The patch of target that this nanobody covered was mostly helical, a mix of charged, polar and greasy side chains with a short loop running through it. It belonged to a THAP-type domain-containing protein from the aphid Macrosiphum euphorbiae, and the sequence used may be just one domain of that protein. The structures and outcomes here all came from computer prediction, not measurement, so real binding may differ.

The target: MPSNNCAVIGCDTKYTDKHIIRHRFPKDEETCGVWVQKSGNNNLLNKSPLQIFNYYIICEKHFDASCSTPGFKKLIRGSIPTLNLPGYSSGYSLAKKKKSN

The starting nanobody: DVQLVESGGGLVQPGGSLRLSCAASESISRFFLMAWYRQGPGEQRELVAVIFLDGNTTYADSVKGRFTISRDNAKNMVYLLMSNLRPEDTAVYYCNRMATDPWGQGTQVTVSS

Folding the sequences together gives this model.
Amino acid sequence: MPSNNCAVIGCDTKYTDKHIIRHRFPKDEETCGVWVQKSGNNNLLNKSPLQIFNYYIICEKHFDASCSTPGFKKLIRGSIPTLNLPGYSSGYSLAKKKKSN
Amino acid sequence: DVQLVESGGGLVQPGGSLRLSCAASESISRFFLMAWYRQGPGEQRELVAVIFLDGNTTYADSVKGRFTISRDNAKNMVYLLMSNLRPEDTAVYYCNRMATDPWGQGTQVTVSS
Repeated sequence: MPSNNCAVIGCDTKYTDKHIIRHRFPKDEETCGVWVQKSGNNNLLNKSPLQIFNYYIICEKHFDASCSTPGFKKLIRGSIPTLNLPGYSSGYSLAKKKKSN
Repeated sequence: DVQLVESGGGLVQPGGSLRLSCAASESISRFFLMAWYRQGPGEQRELVAVIFLDGNTTYADSVKGRFTISRDNAKNMVYLLMSNLRPEDTAVYYCNRMATDPWGQGTQVTVSS
């Protein structure tokens, strides 16, 4: 069973928080790698996607609400964390960042 | 399975330089990251450097400022330029996409006076 500790560096979620939904890393290498990079957790870079899937989670606060299915509290396949991440930029003008992606 | 062939290792004096190469059997542009790892005698394999698909890099503290990871997607190659080598850099060096089986045979780097 994976740890209840959130893999995102700087996350204040405690492993004892009973009402926080925790999501396993995907087994898919590409998506797993994105989660690892977004997490800022360099310890995960020395582990395989299977090892990460088996032992690590990212808590729900790091995913936009559109990533979750209501009622079942599961992520839509392909979701990536985007919220409350280490090194996340703030204060940038929307006008200068507007791009199609 | 992706086959990986490391090369470019050898015997070098402290302070010297080497460039390691990694040839992959599949396009490395498919992988979100490529990385170099190393394993010294009697030690566990450790991360050395990572290059992400977006070009960002991360290095182990012990090699920062001395090693540079790069990739050439057109040639399907990953490189590790090692400068100012120290005896503690002696190890078998491996490339991989995310510590994923199978591994290549690696290439031996020996730093000795």

Residues are numbered sequentially along each chain, not by an antibody scheme. At the start, the binder's three variable loops, CDR1, CDR2 and CDR3, met the target's helical stretch from E29 to Q37. CDR2 and the framework lay against the target's L45, and CDR3 reached its K47 and P49. A script chose the mutations and applied each trial to the best design so far, called the current lead.

The first trial was N56S+M98S. In CDR2, N56 only grazed the target's Q37, while M98 in CDR3 rested against its C32, G33, V36 and P49. The change was predicted to hurt binding badly. No reliable bound arrangement emerged, so there were no new contacts to read. Losing methionine's long, greasy side chain was a plausible cause, though this trial could not separate the two mutations.

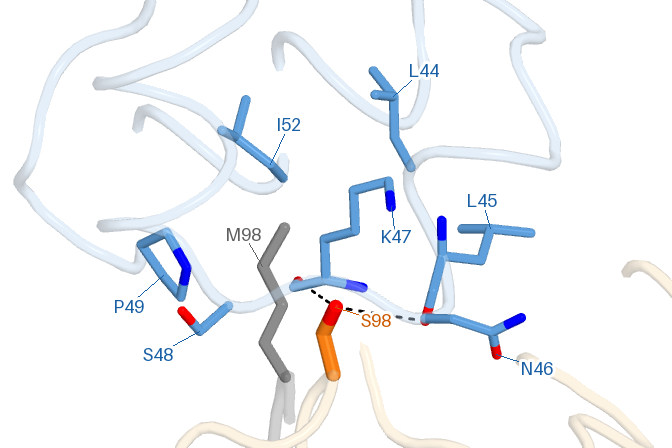
M98S near the target's L45, K47, P49 and I52, with the old side chain in gray, the new one in orange and target residues in blue. In every panel, a dashed line is a polar contact in that particular model; the description keeps to bonds found in a majority of the models.

Next came T58V, at a CDR2 threonine that just brushed the target's N42. The modelled grip on the target tightened, and the variant became the current lead. V58 packed against the target's N42 and L45. Valine has threonine's shape with a methyl in place of the hydroxyl, which probably made it a better neighbor for a leucine.

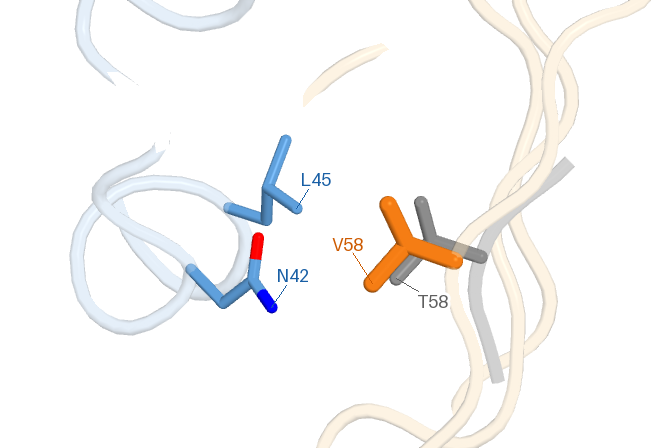
T58V beside the target's N42 and L45.

F32H replaced a CDR1 phenylalanine lying on the target's G33, V34 and Q37. The computed verdict was improved binding, and H32 was carried forward. Histidine kept that packing and added a hydrogen bond to Q37. Elsewhere, the binder's F31 settled against the target's E29, while its V58 left N42. A flat ring that could also pair with glutamine's amide seemed to suit this partly polar spot.

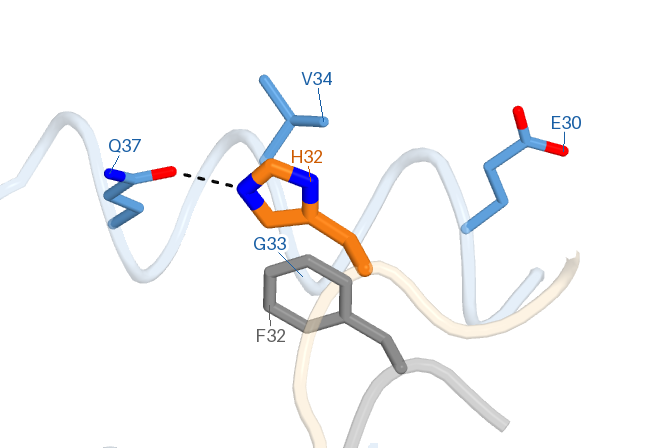
F32H with the target's E30, G33, V34 and Q37.

L33I+T100Q altered two residues on the fringe of contact: L33 in CDR1, near the target's V36 and L45, and T100 in CDR3, near its E29, S48 and P49. Affinity was estimated to be higher than that of the current lead, and both mutations were kept. I33 packed on the target's G33 and V36, while the longer Q100 hydrogen-bonded to E29 and leaned on S48 and P49. Either or both could have supplied the gain.

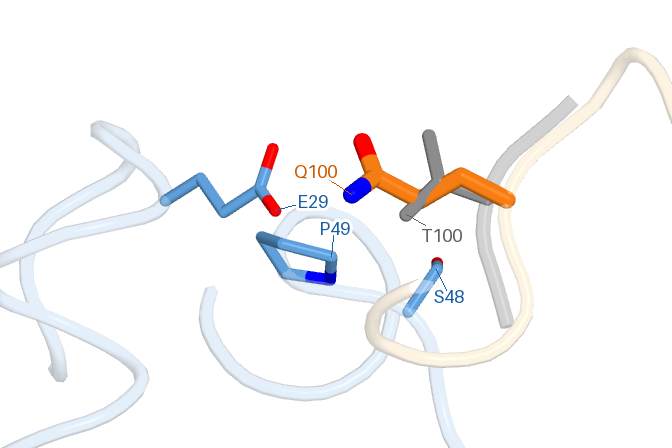
T100Q with the target's E29, S48 and P49.

The following trial was H32F+F52T. H32 had its packing and hydrogen bond around the target's Q37, and F52 in CDR2 by now spanned Q37 and L45. In the model, the pair was strongly unfavorable to binding. The restored F32 packed along the target helix without the hydrogen bond. T52 bonded to Q37 but did not reach L45, and the binder's M98 lost the target's C32. Undoing F32H probably cost something, and shrinking position 52 may have added to it.

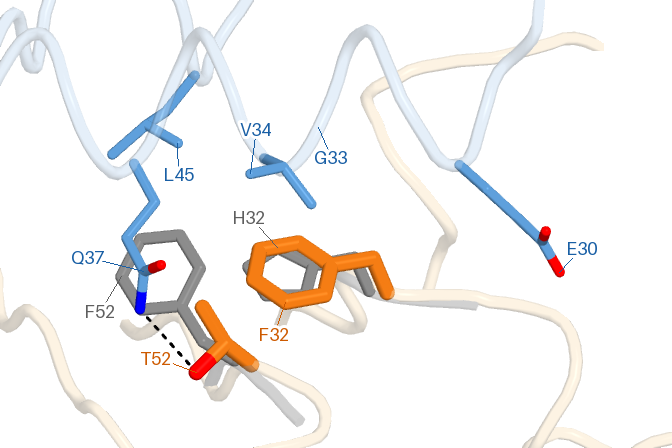
H32F+F52T with the target's G33, V34, Q37 and L45.

H32N+R97G changed the same histidine along with CDR3's R97, which formed a salt bridge with the target's E29. With these mutations, the binder was expected to bind about as strongly, so the current lead stayed. N32 hydrogen-bonded to both the target's Q37 and the backbone of its G33, while G97 hardly met E29. The binder's R30 gained a salt bridge with the target's E30, and its M98 moved against E29. These gains may have offset the lost bridge, or it may never have mattered much.

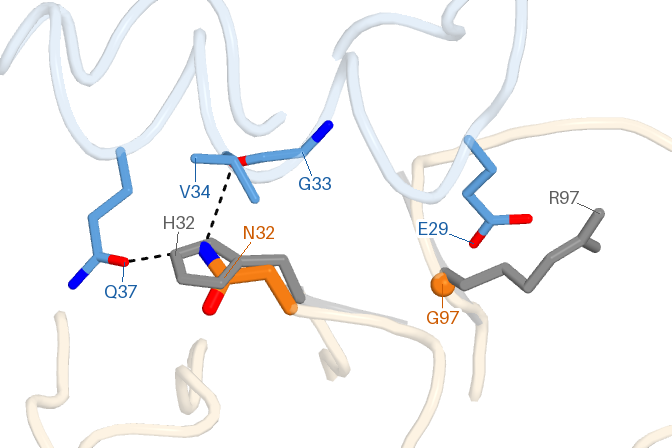
H32N+R97G with the target's E29, G33, V34 and Q37, the old binder overlaid on the new pose.

F52L put a leucine in place of the ring spanning the target's Q37 and L45. The change was predicted to hurt binding severely. L52 scarcely reached either residue, and the binder shifted. Its framework Y37 lost both a hydrogen bond to the backbone of the target's L45 and contact with N46, and its M98 left C32. Greasiness alone was apparently not enough at position 52, where the ring's size and shape seemed to count.

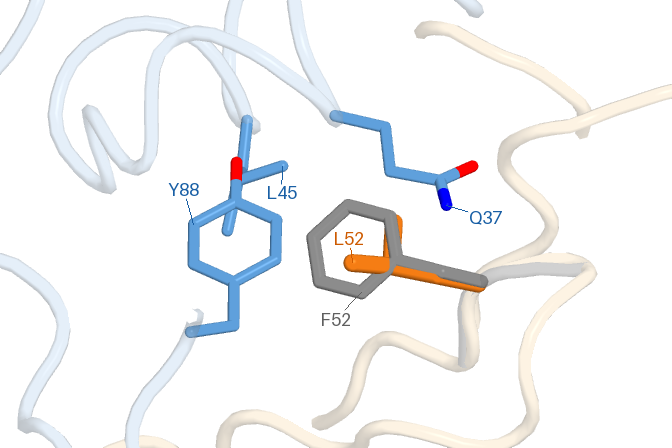
F52L with the target's Q37, L45 and Y88, the old binder overlaid on the new pose.

N56S then returned alone, at the asparagine that skimmed the target's Q37. The modelled grip neither tightened nor loosened, and the mutation was not kept. S56 made a hydrogen bond to Q37 with no evident benefit. This pointed to M98S as the likelier problem in the first trial, although the surrounding design had changed since.

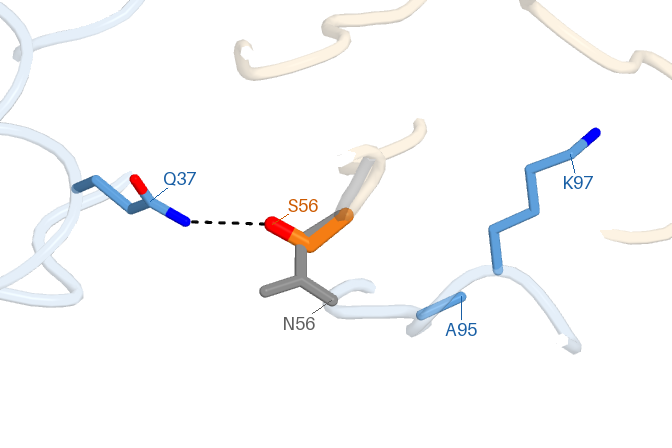
N56S with the target's Q37, A95 and K97, the old binder overlaid on the new pose.

A99R lengthened a CDR3 alanine that sat against the target's K47. The computed verdict was essentially unchanged binding, so alanine stayed. R99 hydrogen-bonded to the target's N46 and packed on N46 and K47. The binder also moved, however, costing its Y37 the hold on L45 and N46, and its M98 the contact with C32. It looked like an even trade.

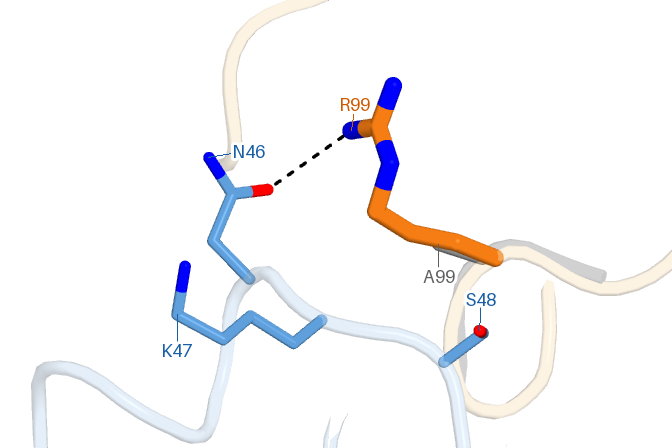
A99R with the target's N46, K47 and S48, the old binder overlaid on the new pose.

H32L swapped leucine for the histidine bonded to the target's Q37. Affinity was estimated to be lower than that of the current lead. L32 still covered the target's G33 and V34 but lost Q37, and the binder's F31 came off E29, though its V58 regained N42. Together with the phenylalanine and asparagine variants, this suggested that position 32 benefited from being able to hydrogen-bond.

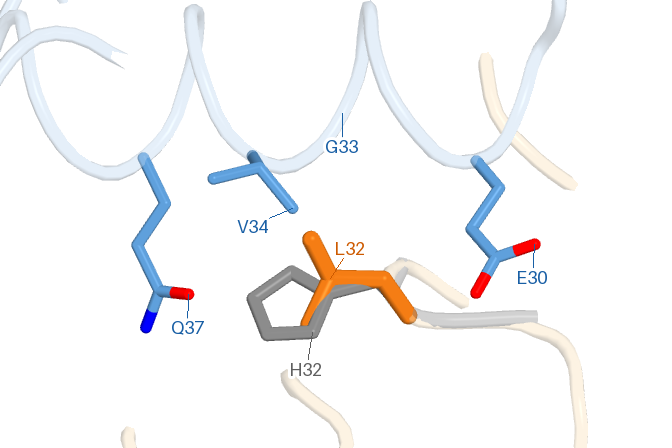
H32L with the target's G33, V34 and Q37, the old binder overlaid on the new pose.

V50L enlarged a CDR2 valine resting on the target's L45. The mutation seemed inconsequential for predicted binding and was left behind. L50 touched the same leucine, while the binder shifted so that its Y37 lost the target's L45 and N46, and its F52 lost L45. The contacts did not explain why those losses cost so little.

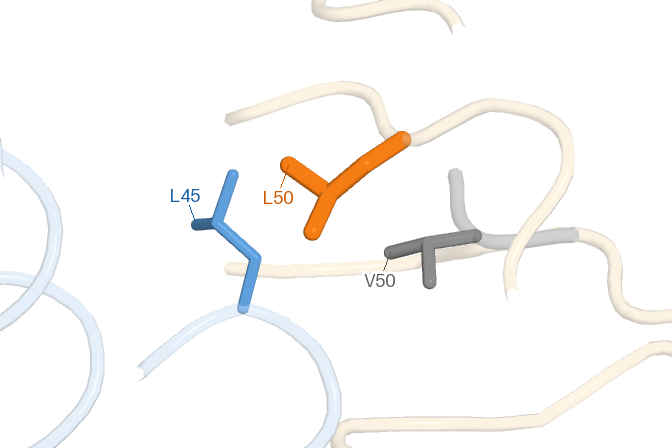
V50L beside the target's L45.

In D54H+R97K, the outgoing residues were CDR2's D54, hydrogen-bonded to the target's Q37, and R97, paired with its E29. So edited, the binder was expected to bind less strongly. K97 preserved the salt bridge, but H54 found no stable partner, and the binder's M98 slipped off the target's G33. The missing bond to Q37 was a reasonable suspect, though neither mutation was tested alone.

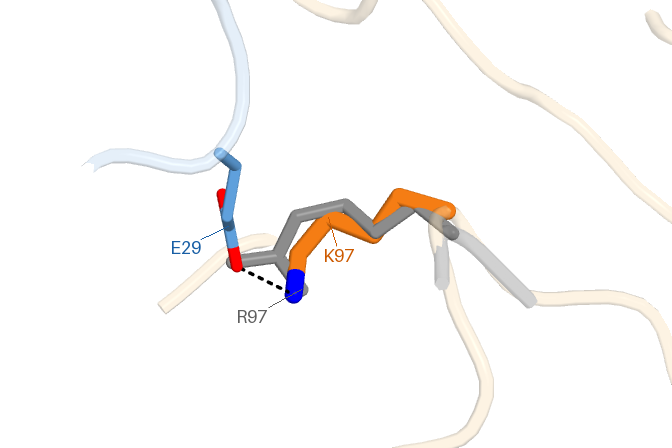
R97K beside the target's E29, the old binder overlaid on the new pose.

H32L+F52N replaced the histidine bonded to the target's Q37 and the phenylalanine lying across Q37 and L45. The change was predicted to hurt binding greatly. L32 again touched only the target's G33 and V34, N52 barely met Q37, and the binder's I33 lost V36. Since H32L alone had done less damage, removing the ring at 52 probably deepened the loss.

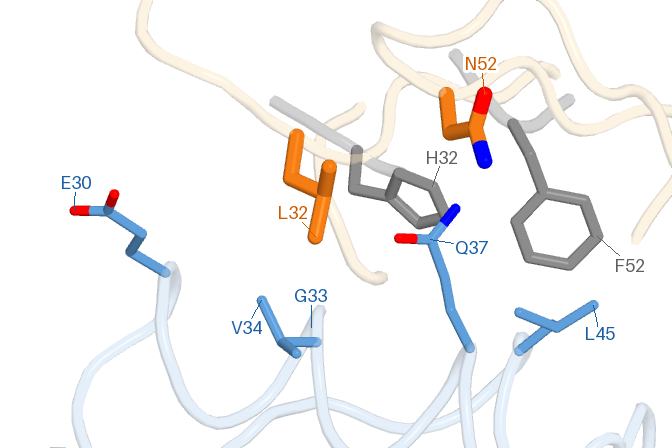
H32L+F52N with the target's G33, V34, Q37 and L45.

F31W enlarged the CDR1 ring that leaned on the target's E29. The modelled grip stayed about the same, and the current lead stood. W31 made only glancing contact with E29, while the binder's R30 formed a salt bridge with the target's E30. Close packing on E29 was apparently not essential here.

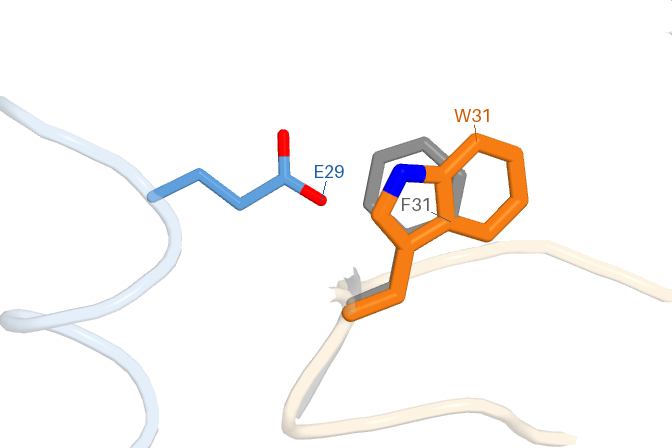
F31W beside the target's E29.

F31N traded that same ring on the target's E29 for a small polar side chain. The computed verdict was sharply reduced binding. N31 only brushed the target's E30, and the binder shifted. Its H32 abandoned G33, V34 and Q37 for a hydrogen bond to E29, and new packing by its I33 and L53 evidently did not compensate. A bulky ring at 31 may have helped keep CDR1 seated, which would also fit the tolerance for tryptophan.

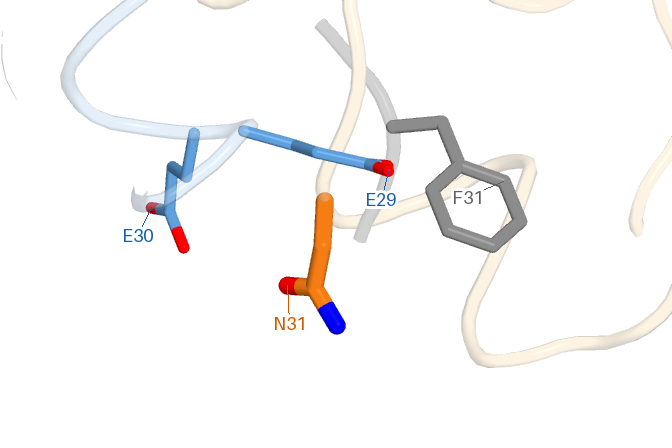
F31N with the target's E29 and E30.

V50F put a ring in place of the valine on the target's L45. Affinity was estimated to be lower than that of the current lead. F50 reached the target's N42, L45 and Y88, and the binder's L47 picked up Y92. But the binder's F52 and V58 both lost L45, and its Y37 lost N46. Where leucine had been tolerated, phenylalanine probably crowded its neighbors out.

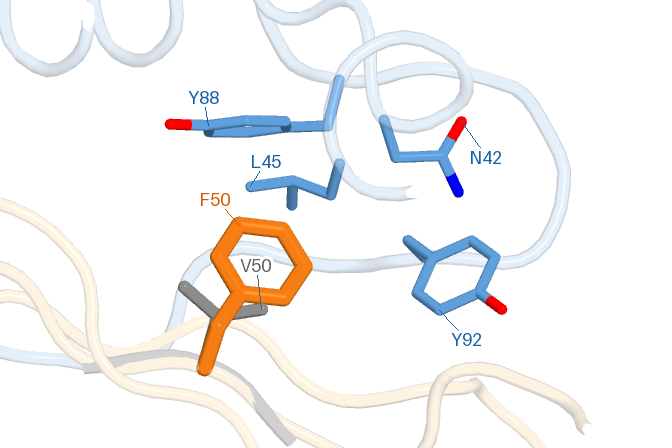
V50F with the target's N42, L45, Y88 and Y92, the old binder overlaid on the new pose.

F31G+M98F removed the ring on the target's E29 and replaced the methionine on its C32, G33 and P49. In the model, the combination was unfavorable to binding. G31 hardly touched the target, while F98 spread across its E29, C32, L45, P49 and I52. The binder shifted, gaining backbone hydrogen bonds to the target's L45 and N46, but its H32 again lost G33, V34 and Q37. That echoed F31N and cast suspicion on F31G, leaving the effect of M98F unknown.

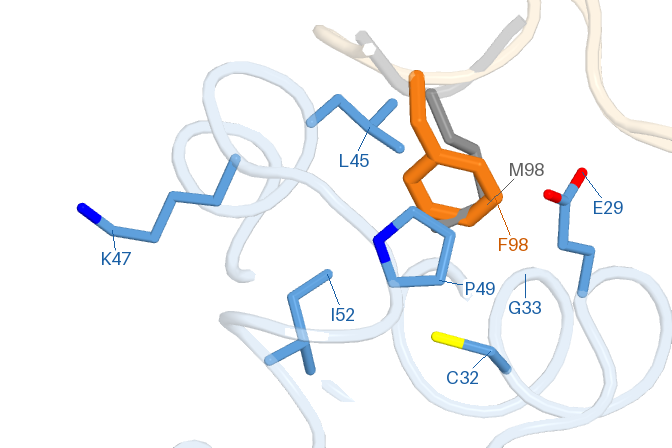
M98F with the target's E29, C32, L45, P49 and I52.

M98L changed only the methionine on the target's C32, G33 and P49. With this mutation, the binder was expected to bind just as strongly, and methionine stayed. L98 packed on the target's L45 and P49 instead. Another sizeable hydrophobic residue could apparently do the job with somewhat different partners.

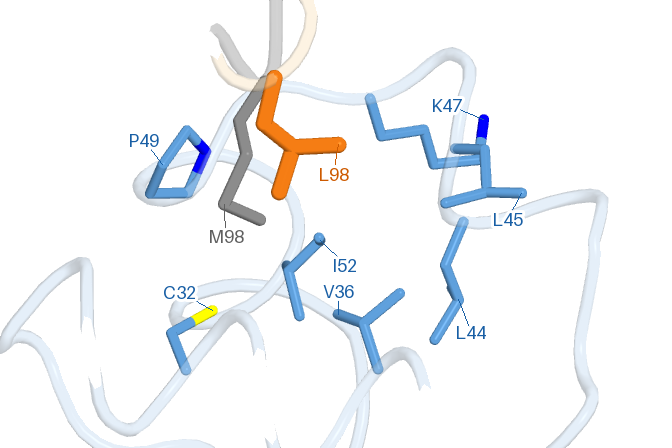
M98L with the target's C32, V36, L45, P49 and I52.

F31D+D54E altered the ring on the target's E29 and the aspartate bonded to its Q37. The change was predicted to hurt binding. E54 kept the hydrogen bond, whereas D31 brought a negative charge close to the negative E29. Repulsion and the missing ring were plausible causes, but a cost from the longer E54 could not be excluded.

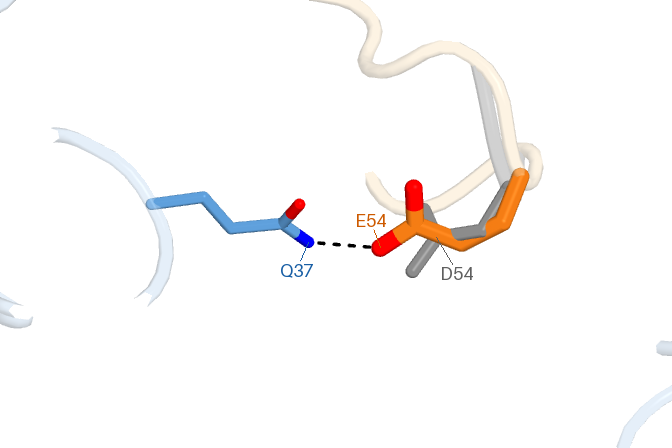
D54E beside the target's Q37, the old binder overlaid on the new pose.

The best design overall carried F32H+L33I+T58V+T100Q. It was predicted to bind far better than the starting nanobody, with a confidently modelled interface.

Its sequence: DVQLVESGGGLVQPGGSLRLSCAASESISRFHIMAWYRQGPGEQRELVAVIFLDGNTVYADSVKGRFTISRDNAKNMVYLLMSNLRPEDTAVYYCNRMAQDPWGQGTQVTVSS

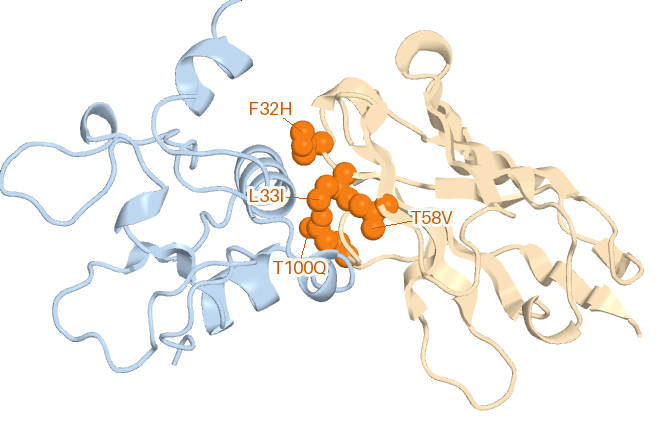
The whole final complex, with the target in pale blue, the binder in pale orange and the side chains that differ from the start as orange spheres.

What the predictions favored against this target was hydrogen bonding to its Q37 and well-fitted hydrophobic packing around its L45. On the binder, that meant histidine at 32 (or perhaps asparagine), an acidic hydrogen-bonding partner at 54, and phenylalanine at 52 spanning both target residues. Valine at 58 and valine or leucine at 50 suited L45, and a large aromatic at 31 appeared to keep CDR1 in place. Methionine or leucine at 98 covered the surface by the target's P49. The binder's I33 and Q100 helped as a pair, while the need for R97's salt bridge remained uncertain.

The predictions argued against smaller residues at binder position 52, small or acidic ones at 31, purely greasy ones at 32, a bulky ring at 50 and probably serine at 98. Extra hydrogen bonds from 56 or 99 brought no predicted gain. The mutations that were kept improved the fit to nearby target residues while leaving the binder seated where it was.